Fitting a nanobody to Major surface protein 3

The chemical problem at this site on Major surface protein 3 is that its helices mix oily side chains with many carboxylates and a few arginines. A binder has to cover the nonpolar surface without stranding charges away from water. Nothing here rests on a binding experiment: every structure and outcome is computed.

The target sequence: MREESSPGGQSSSPGARGERPDVDHLDAALNHVDTQLSSGHIAAGAAKGILYSLIETLGALVGDPDLPDHARSGYEGLLETARALRARLGK

The starting nanobody: QVQLQESGGGLVQAGGSLRLSCAGSGRLSDYKAVAWFRQAPGKEREFVSSIRLRSTLEVYRDSVKGRFTIARDNAANAVYLQMNSLKPEDTAVYYCAASKFAFIEYYWGQGTQVTVSS

The predicted pose of the binder on its target:
């Protein structure tokens, strides 16, 4: 339970709002990747790593049955955007 | 503040095509993305497609990929959704929306009805 509790046990506990990832943070990360790729300021490998992490997180959110109905379509859009950016980068 | 107007909806037989238009009263180029969403009666609203206006990245939900195409026309200050090979499950009110940041902070249109009969 020591340091292995860090990802899920500590920073996500204090508030009811913390039960789902901050949408503004996910959106900002995706916009950052899109902007840096368009300007050529990020290496494709680094972008792929960020996108894989975003896709995993967004996929879990879209599949969460407890997510409010009105929010799901927005996360769906972000997920498909992350997938499209990854596809543009190729394998 | 932009006002959006959808048009092009209607009744069509399965296998048919429709072209939806999203026209803005303000410049769409001031926004990051234009997206289409749809909602059938009694169902959740769902994402359909988007285009990011600067990078021109086109995004589609899996169930419409290969059948729907989103495109921008700068001269007309509009975004289009070409819908081909329509199916009864595509029946819904279609909404266009414009966002300065992401899909969550949208300015929404009024919606246009699409009905696909079998």
């Amino acid at each position: 339970m020591r340091e292995e509790s860090s990802p899920g046990g500590q920073s996500s506990s204090p508030g009811a709002r913390g039960e789902r990832p901050d949408v503004d943070h996910l959106d900002a990360a995706l916009n950052h990747v899109d902007t840096q790729l368009s300007s050529g300021h990020i290496a494709a490998g680094a972008a792929k790593g960020i996108l894989y992490s975003l896709i995993e997180t967004l996929g879990a959110l879209v599949g969460d049955p407890d997510l409010p109905d009105h929010a799901r379509s927005g996360y769906e859009g972000l997920l498909e955007t992350a997938r499209a950016l990854r596809a543009r980068l190729g394998k | 503040q932009v006002q959006l107007q959808e048009s092009g909806g209607g009744l069509v037989q399965a296998g048919g095509s429709l072209r939806l238009s999203c026209a803005g009263s303000g410049r769409l180029s001031d926004y990051k993305a234009v997206a289409w969403f749809r909602q059938a009666p009694g169902k959740e609203r769902e994402f359909v497609s988007s285009i990011r206006l600067r990078s021109t990245l086109e995004v589609y939900r899996d169930s419409v990929k290969g059948r729907f195409t989103i495109a921008r026309d700068n001269a007309a200050n509009a975004v289009y959704l070409q819908m081909n090979s329509l199916k009864p499950e595509d029946t819904a009110v279609y909404y266009c929306a414009a966002s300065k940041f992401a899909f969550i902070e949208y300015y929404w249109g009024q919606g246009t009805q699409v009905t696909v009969s079998s």

Numbering is sequential along each chain, with no antibody scheme. Initially, the binder's framework lies against the target from Asp69 to Glu80, CDR2 reaches target Asp34 and Arg88, and CDR3 sits near target Val23 and Leu78. Every substitution is made in the incumbent, the best binder so far, and judged against it.

Trial 1. We change serine 55 to glycine in CDR2, where the serine makes a backbone hydrogen bond to target Arg88. The variant underperforms badly in silico and has no reliable pose. Glycine keeps the backbone groups, so added loop flexibility may be the trouble.

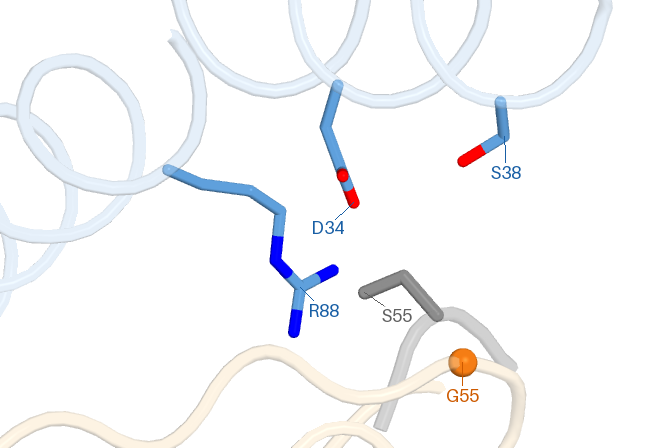
Serine 55 to glycine, overlaid near target Asp34, Ser38 and Arg88, with the old side chain gray, the new orange and target residues blue. The close-ups each come from a single predicted structure, whose polar contacts are dashed; the text follows the consensus of the predictions, so the two can differ.

Trial 2. In CDR3 we change phenylalanine 101 to glycine and isoleucine 104 to leucine. The phenylalanine grazes target Asn31, and the isoleucine rests on target Val23. The pair outperforms in silico and is carried forward. Gly101 brushes target Asp27 and Asn31, while Leu104 still meets target Val23. Shedding an underused ring may help, but we cannot separate the substitutions.

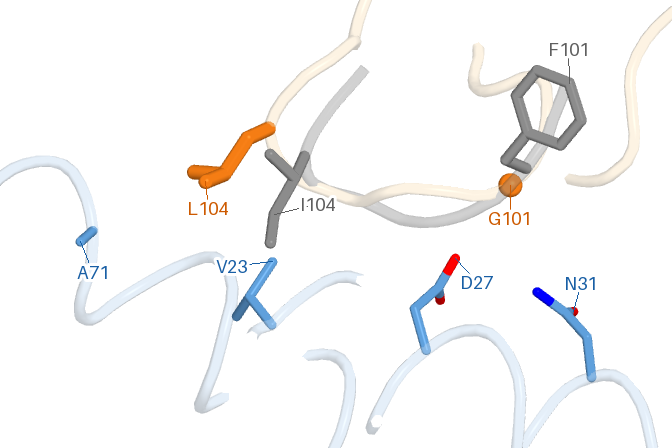
Phenylalanine 101 to glycine and isoleucine 104 to leucine, with target Val23, Asp27 and Asn31.

Trial 3. Next comes glycine 101 to tryptophan, at that light contact with target Asp27 and Asn31. This underperforms in silico. The tryptophan only skims target Asp27, suggesting that a large ring finds little to cover here.

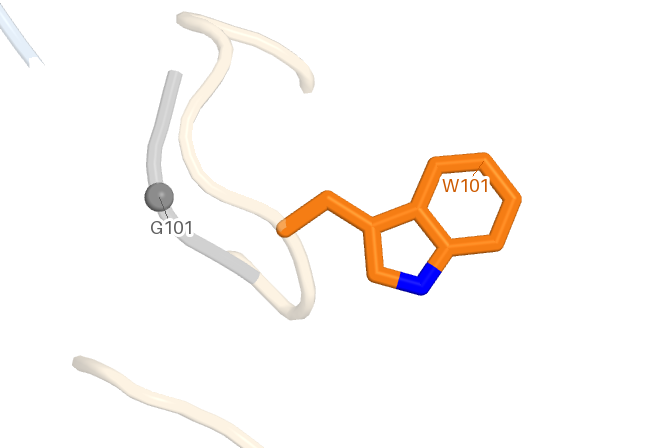
Glycine 101 to tryptophan, overlaid.

Trial 4. We combine arginine 52 to threonine with valine 59 to isoleucine, both in CDR2. The arginine hydrogen-bonds to target Asn31 and forms a salt bridge with target Asp34; the valine lies against target Glu80 and Thr81. In silico, the combination underperforms by a wide margin. No dependable pose emerges, and either lost polar contacts or crowding at position 59 could be responsible.

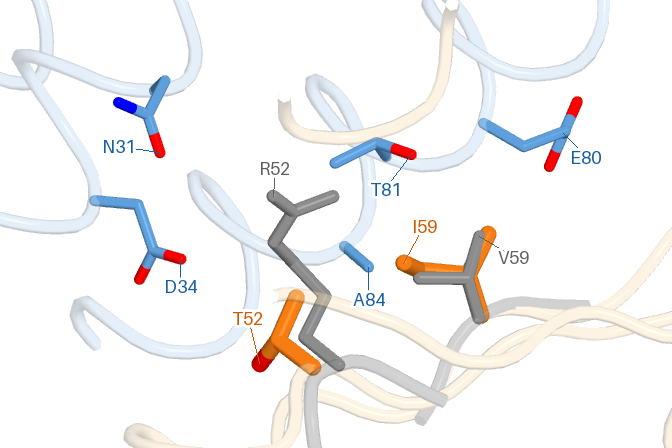
Arginine 52 to threonine and valine 59 to isoleucine, with target Asn31, Asp34, Glu80 and Thr81.

Trial 5. Arginine 52 to threonine again removes the side chain bonded to target Asn31 and Asp34, now alongside alanine 102 to glycine, at a faint CDR3 contact with target Asp24 and Asp27. This pair strongly outperforms in silico and becomes the incumbent. Thr52 makes no lasting contact, and Gly102 grazes target Asp27 and Asn31. Meanwhile Lys32, in the binder's CDR1, takes over the bonds to target Asn31 and Asp34, and binder Ser55 regains its backbone bond to target Arg88. A smaller neighbor may let the lysine in, though neither substitution earns the credit alone. Arg52 is evidently replaceable, which casts suspicion on Ile59 in trial 4.

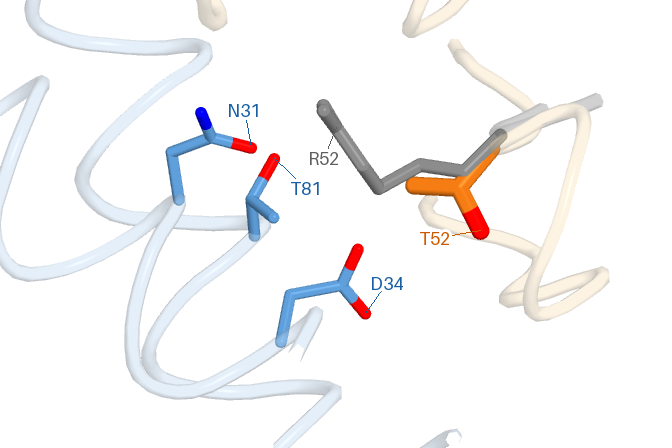
Arginine 52 to threonine, with target Asn31, Asp34 and Thr81.

Trial 6. We try serine 55 to asparagine with valine 59 to serine. Ser55 now hydrogen-bonds to target Asp34 as well as Arg88, and Val59 covers target Glu80, Thr81 and Ala84. The design underperforms severely in silico, without a settled pose. Losing valine's nonpolar surface is a plausible cause, but the asparagine may contribute.

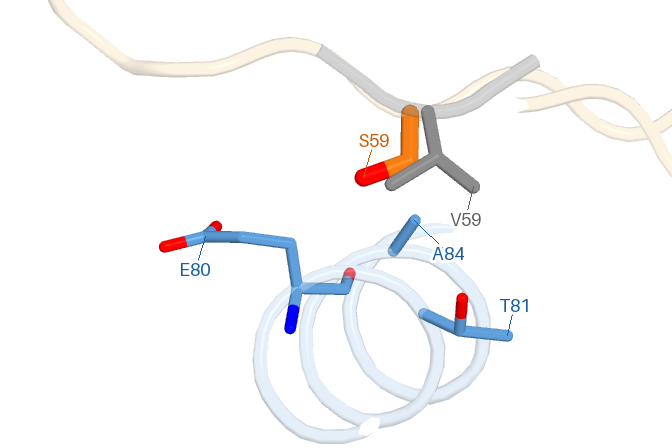
Valine 59 to serine, overlaid near target Glu80, Thr81 and Ala84.

Trial 7. Here we change lysine 32 to phenylalanine and serine 55 to glutamate. Both old residues engage target Asp34; the lysine also bonds to target Asn31, the serine to target Arg88. The result underperforms heavily in silico, and its placement is uncertain. Removing a positive charge while adding a negative one near an aspartate is probably unfavorable, although the effects are confounded.

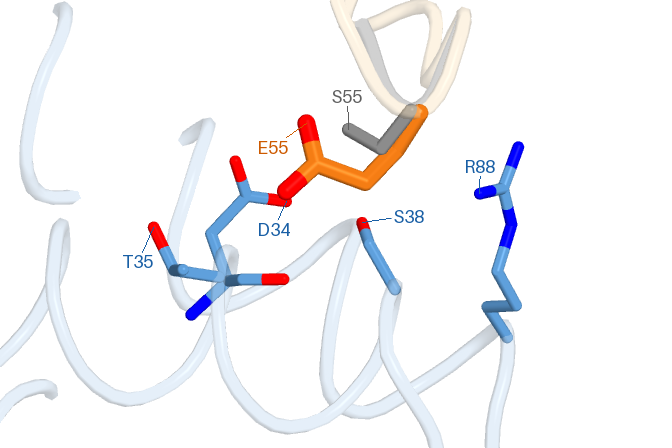
Serine 55 to glutamate, overlaid near target Asp34, Thr35, Ser38 and Arg88.

Trial 8. We change glutamate 105 to proline, at a CDR3 position with no persistent target contact. It outperforms in silico, and we keep it. Proline makes no steady contact either, but binder Leu104 gains a backbone hydrogen bond to target Asp27, while binder Ser55 loses its bond to target Asp34. Proline may stiffen the loop usefully, and removing a carboxylate may ease repulsion from this acidic surface.

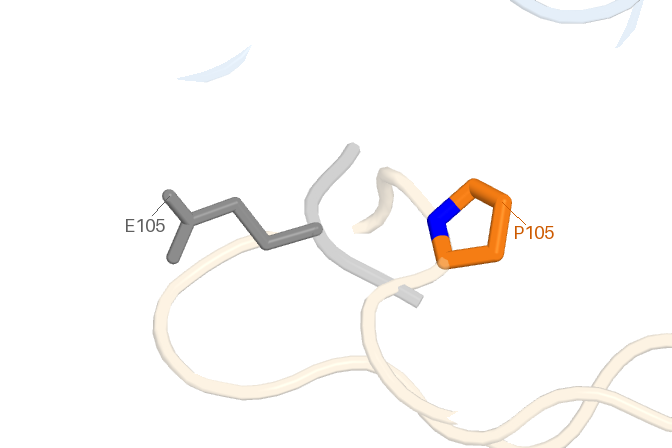
Glutamate 105 to proline, overlaid.

Trial 9. We pair phenylalanine 103 to threonine with leucine 104 to isoleucine. The ring lies against target Leu30, Asn31, Asp34 and Thr81, the leucine against target Val23, Asp27, Gly74 and Leu78, and both make backbone bonds to target Asp27. In silico, this greatly underperforms. Thr103 adds a hydrogen bond to target Asp27 but loses the ring's packing; Ile104 keeps its packing but loses the backbone bond. Binder Lys32 also loses its salt bridge, and binder Gly101 its backbone bond to target Asn31. The new hydrogen bond apparently cannot repay these losses.

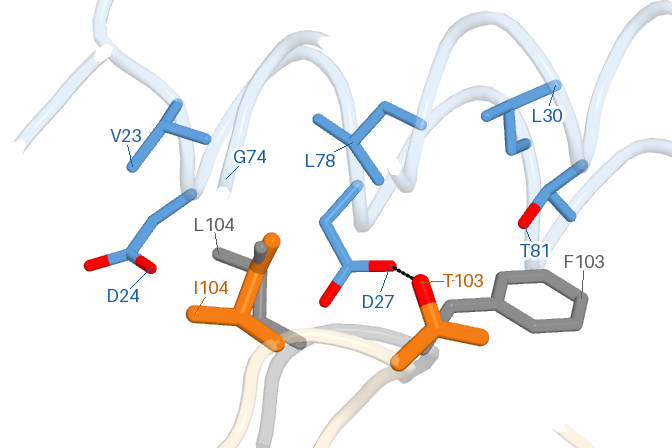
Phenylalanine 103 to threonine and leucine 104 to isoleucine, with target Val23, Asp27, Leu30, Leu78 and Thr81.

Trial 10. In CDR2 we change leucine 53 to methionine and threonine 56 to glycine. The leucine has no stable target contact, while the threonine makes a backbone bond to target Arg88. The variant ties in silico, so the incumbent stays. Met53 remains uninvolved, and positions 55 and 56 both lose their bonds to target Arg88, suggesting that these bonds are dispensable.

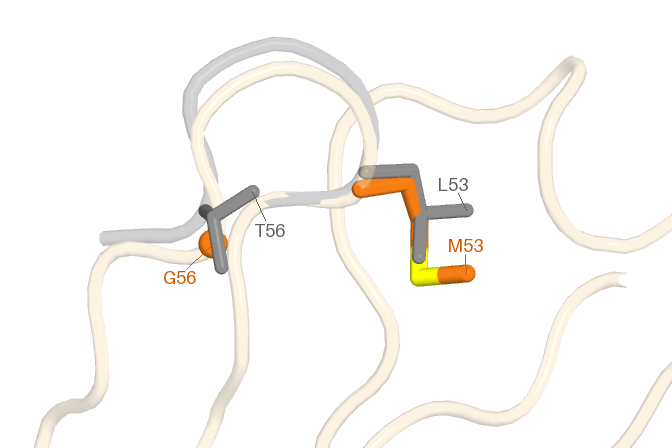
Leucine 53 to methionine and threonine 56 to glycine.

Trial 11. We change lysine 100 to glycine, at a CDR3 position with no regular target contact. Performance in silico is essentially unchanged. Glycine gains no contact, and the lysine's charge seems to matter little here.

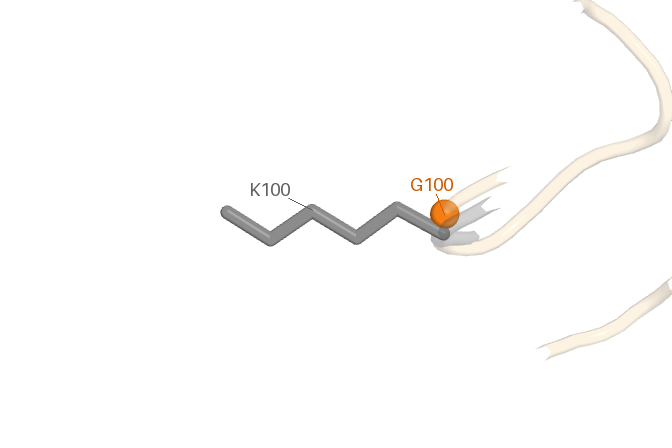
Lysine 100 to glycine.

Trial 12. Now threonine 56 to glycine joins lysine 100 to glycine; only the threonine holds the target, through its backbone bond to Arg88. Together they match the incumbent in silico and are not retained. Gly56 merely brushes target Arg88 and Gly100 stays clear, so both positions appear tolerant.

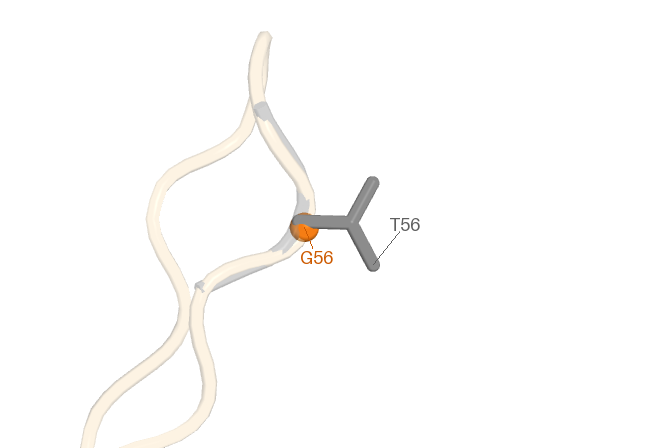
Threonine 56 to glycine.

Trial 13. We change phenylalanine 103 to asparagine, removing the ring from target Leu30, Asn31, Asp34 and Thr81. This underperforms sharply in silico, with no trustworthy pose. Because the substitution stands alone, it points to the ring as an anchor that a small polar amide cannot replace.

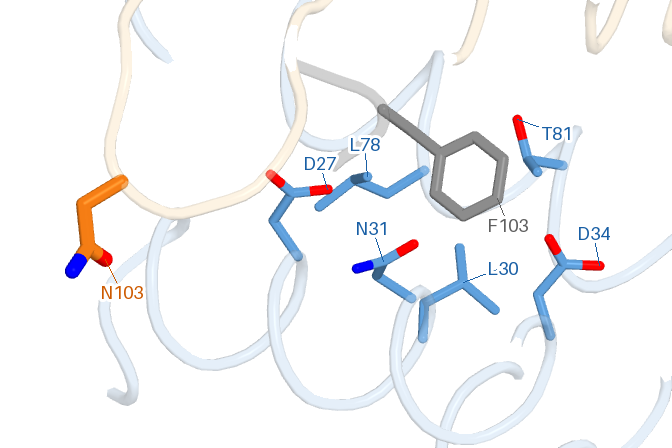
Phenylalanine 103 to asparagine, overlaid near target Leu30, Asn31, Asp34 and Thr81.

Trial 14. We try serine 55 to lysine with glycine 102 to arginine. The serine has its backbone bond to target Arg88, and the glycine lightly touches target Asp27 and Asn31. In silico it is a draw, and the incumbent remains. Lys55 rests on target Ser38 and Arg102 forms salt bridges with target Asp24 and Asp27, but the backbone bonds from binder positions 55 and 101 disappear. Gains and losses may cancel.

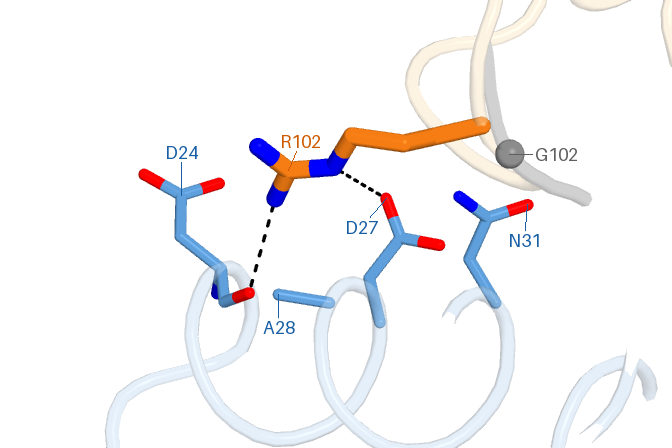
Glycine 102 to arginine, with target Asp24, Asp27, Ala28 and Asn31.

Trial 15. We change arginine 54 to glycine, where CDR2 makes no sustained target contact. The variant runs level in silico and is set aside. Glycine makes none either, consistent with a position outside the interface.

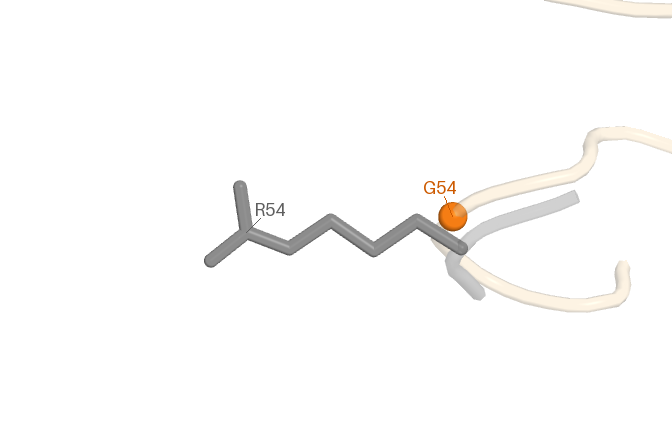
Arginine 54 to glycine.

Trial 16. We combine serine 55 to phenylalanine with leucine 57 to valine. The serine bonds to target Arg88, and the leucine covers target Ala84, Leu85 and Arg88. The pair underperforms in silico. Phe55 keeps the backbone bond and leans on target Arg88, but Val57 no longer reaches target Leu85. That lost nonpolar contact may be the cost, though the ring could share the blame.

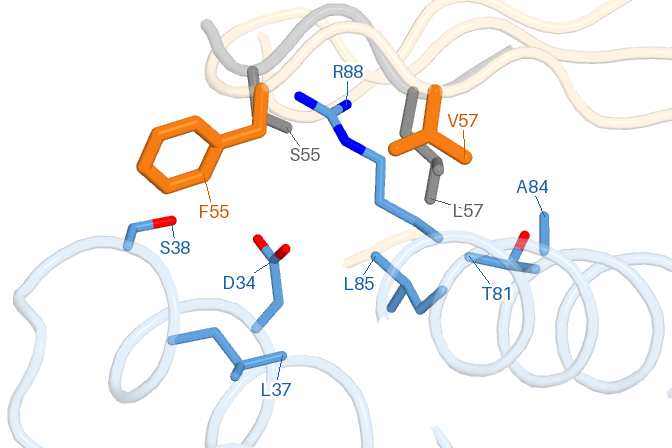
Serine 55 to phenylalanine and leucine 57 to valine, with target Ala84, Leu85 and Arg88.

Trial 17. We change leucine 57 to aspartate, on the same patch of target Ala84, Leu85 and Arg88. In silico, it underperforms drastically, and no convincing pose remains. Even with an arginine nearby, a carboxylate is probably costly to bury on this largely nonpolar surface.

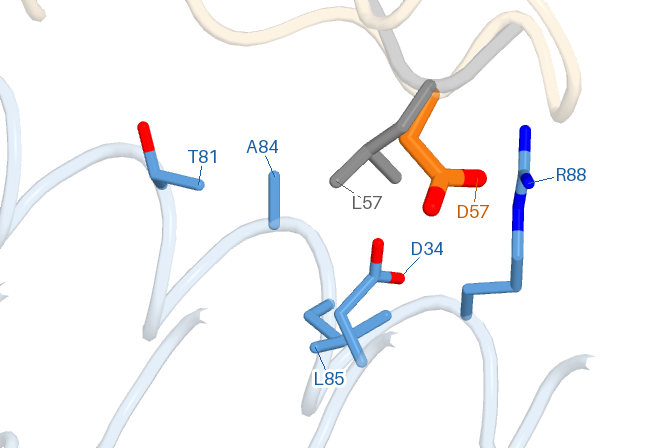
Leucine 57 to aspartate, overlaid near target Ala84, Leu85 and Arg88.

Trial 18. We change phenylalanine 103 to tyrosine, at the contact with target Asp27, Leu30, Asn31, Asp34 and Thr81. It performs on a par in silico, leaving the incumbent in place. Tyrosine keeps the backbone bond to target Asp27, packs against target Leu30, Asn31, Leu78 and Thr81, and hydrogen-bonds to target Asp34. The ring seems to be what counts, with the new bond perhaps only repaying the hydroxyl's lost water.

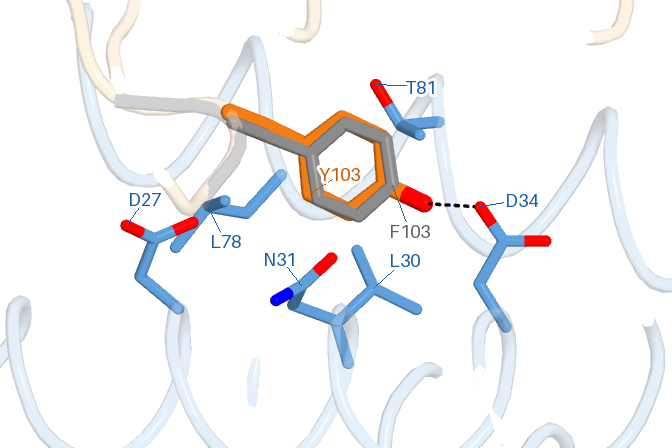
Phenylalanine 103 to tyrosine, with target Asp27, Leu30, Asn31, Asp34, Leu78 and Thr81.

The best design overall comes from trial 8 and carries Thr52, Gly101, Gly102, Leu104 and Pro105. It far outperforms the starting nanobody in silico, with a confidently predicted interface.

Its sequence: QVQLQESGGGLVQAGGSLRLSCAGSGRLSDYKAVAWFRQAPGKEREFVSSITLRSTLEVYRDSVKGRFTIARDNAANAVYLQMNSLKPEDTAVYYCAASKGGFLPYYWGQGTQVTVSS

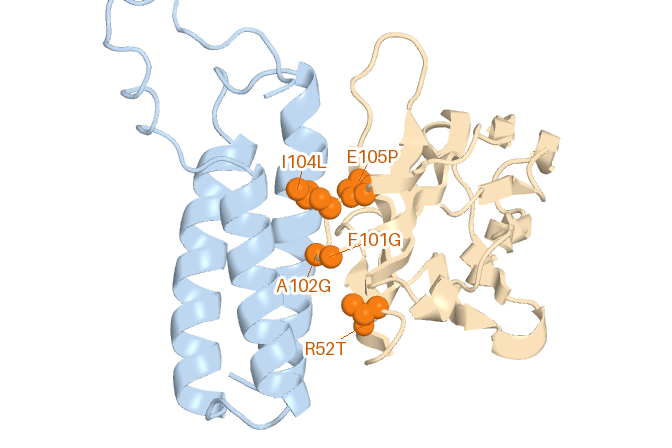
The final complex, with the target pale blue, the binder pale orange and the substituted side chains as orange spheres.

What does this target want? The predictions favor an aromatic ring at binder position 103, over target Leu30 and Thr81, and leucine at 57, reaching target Leu85. With less certainty, since these were changed only in pairs, they favor leucine at 104 against target Val23 and Leu78, valine at 59 against target Thr81, and lysine at 32 facing target Asp34, with threonine at 52. Glycine at 101 and proline at 105 suit a CDR3 whose backbone bonds to target Asp27 and Asn31.

In the modelled framework, binder Phe37 and Phe47 supply packing, while binder Glu44 and Arg61 pair with target Arg72 and Glu76; none of these is tested. The predictions argue against small polar residues at binder position 103, aspartate at 57, tryptophan at 101 and glycine at 55, and they show no clear reward for extra salt bridges that come at the expense of backbone bonds.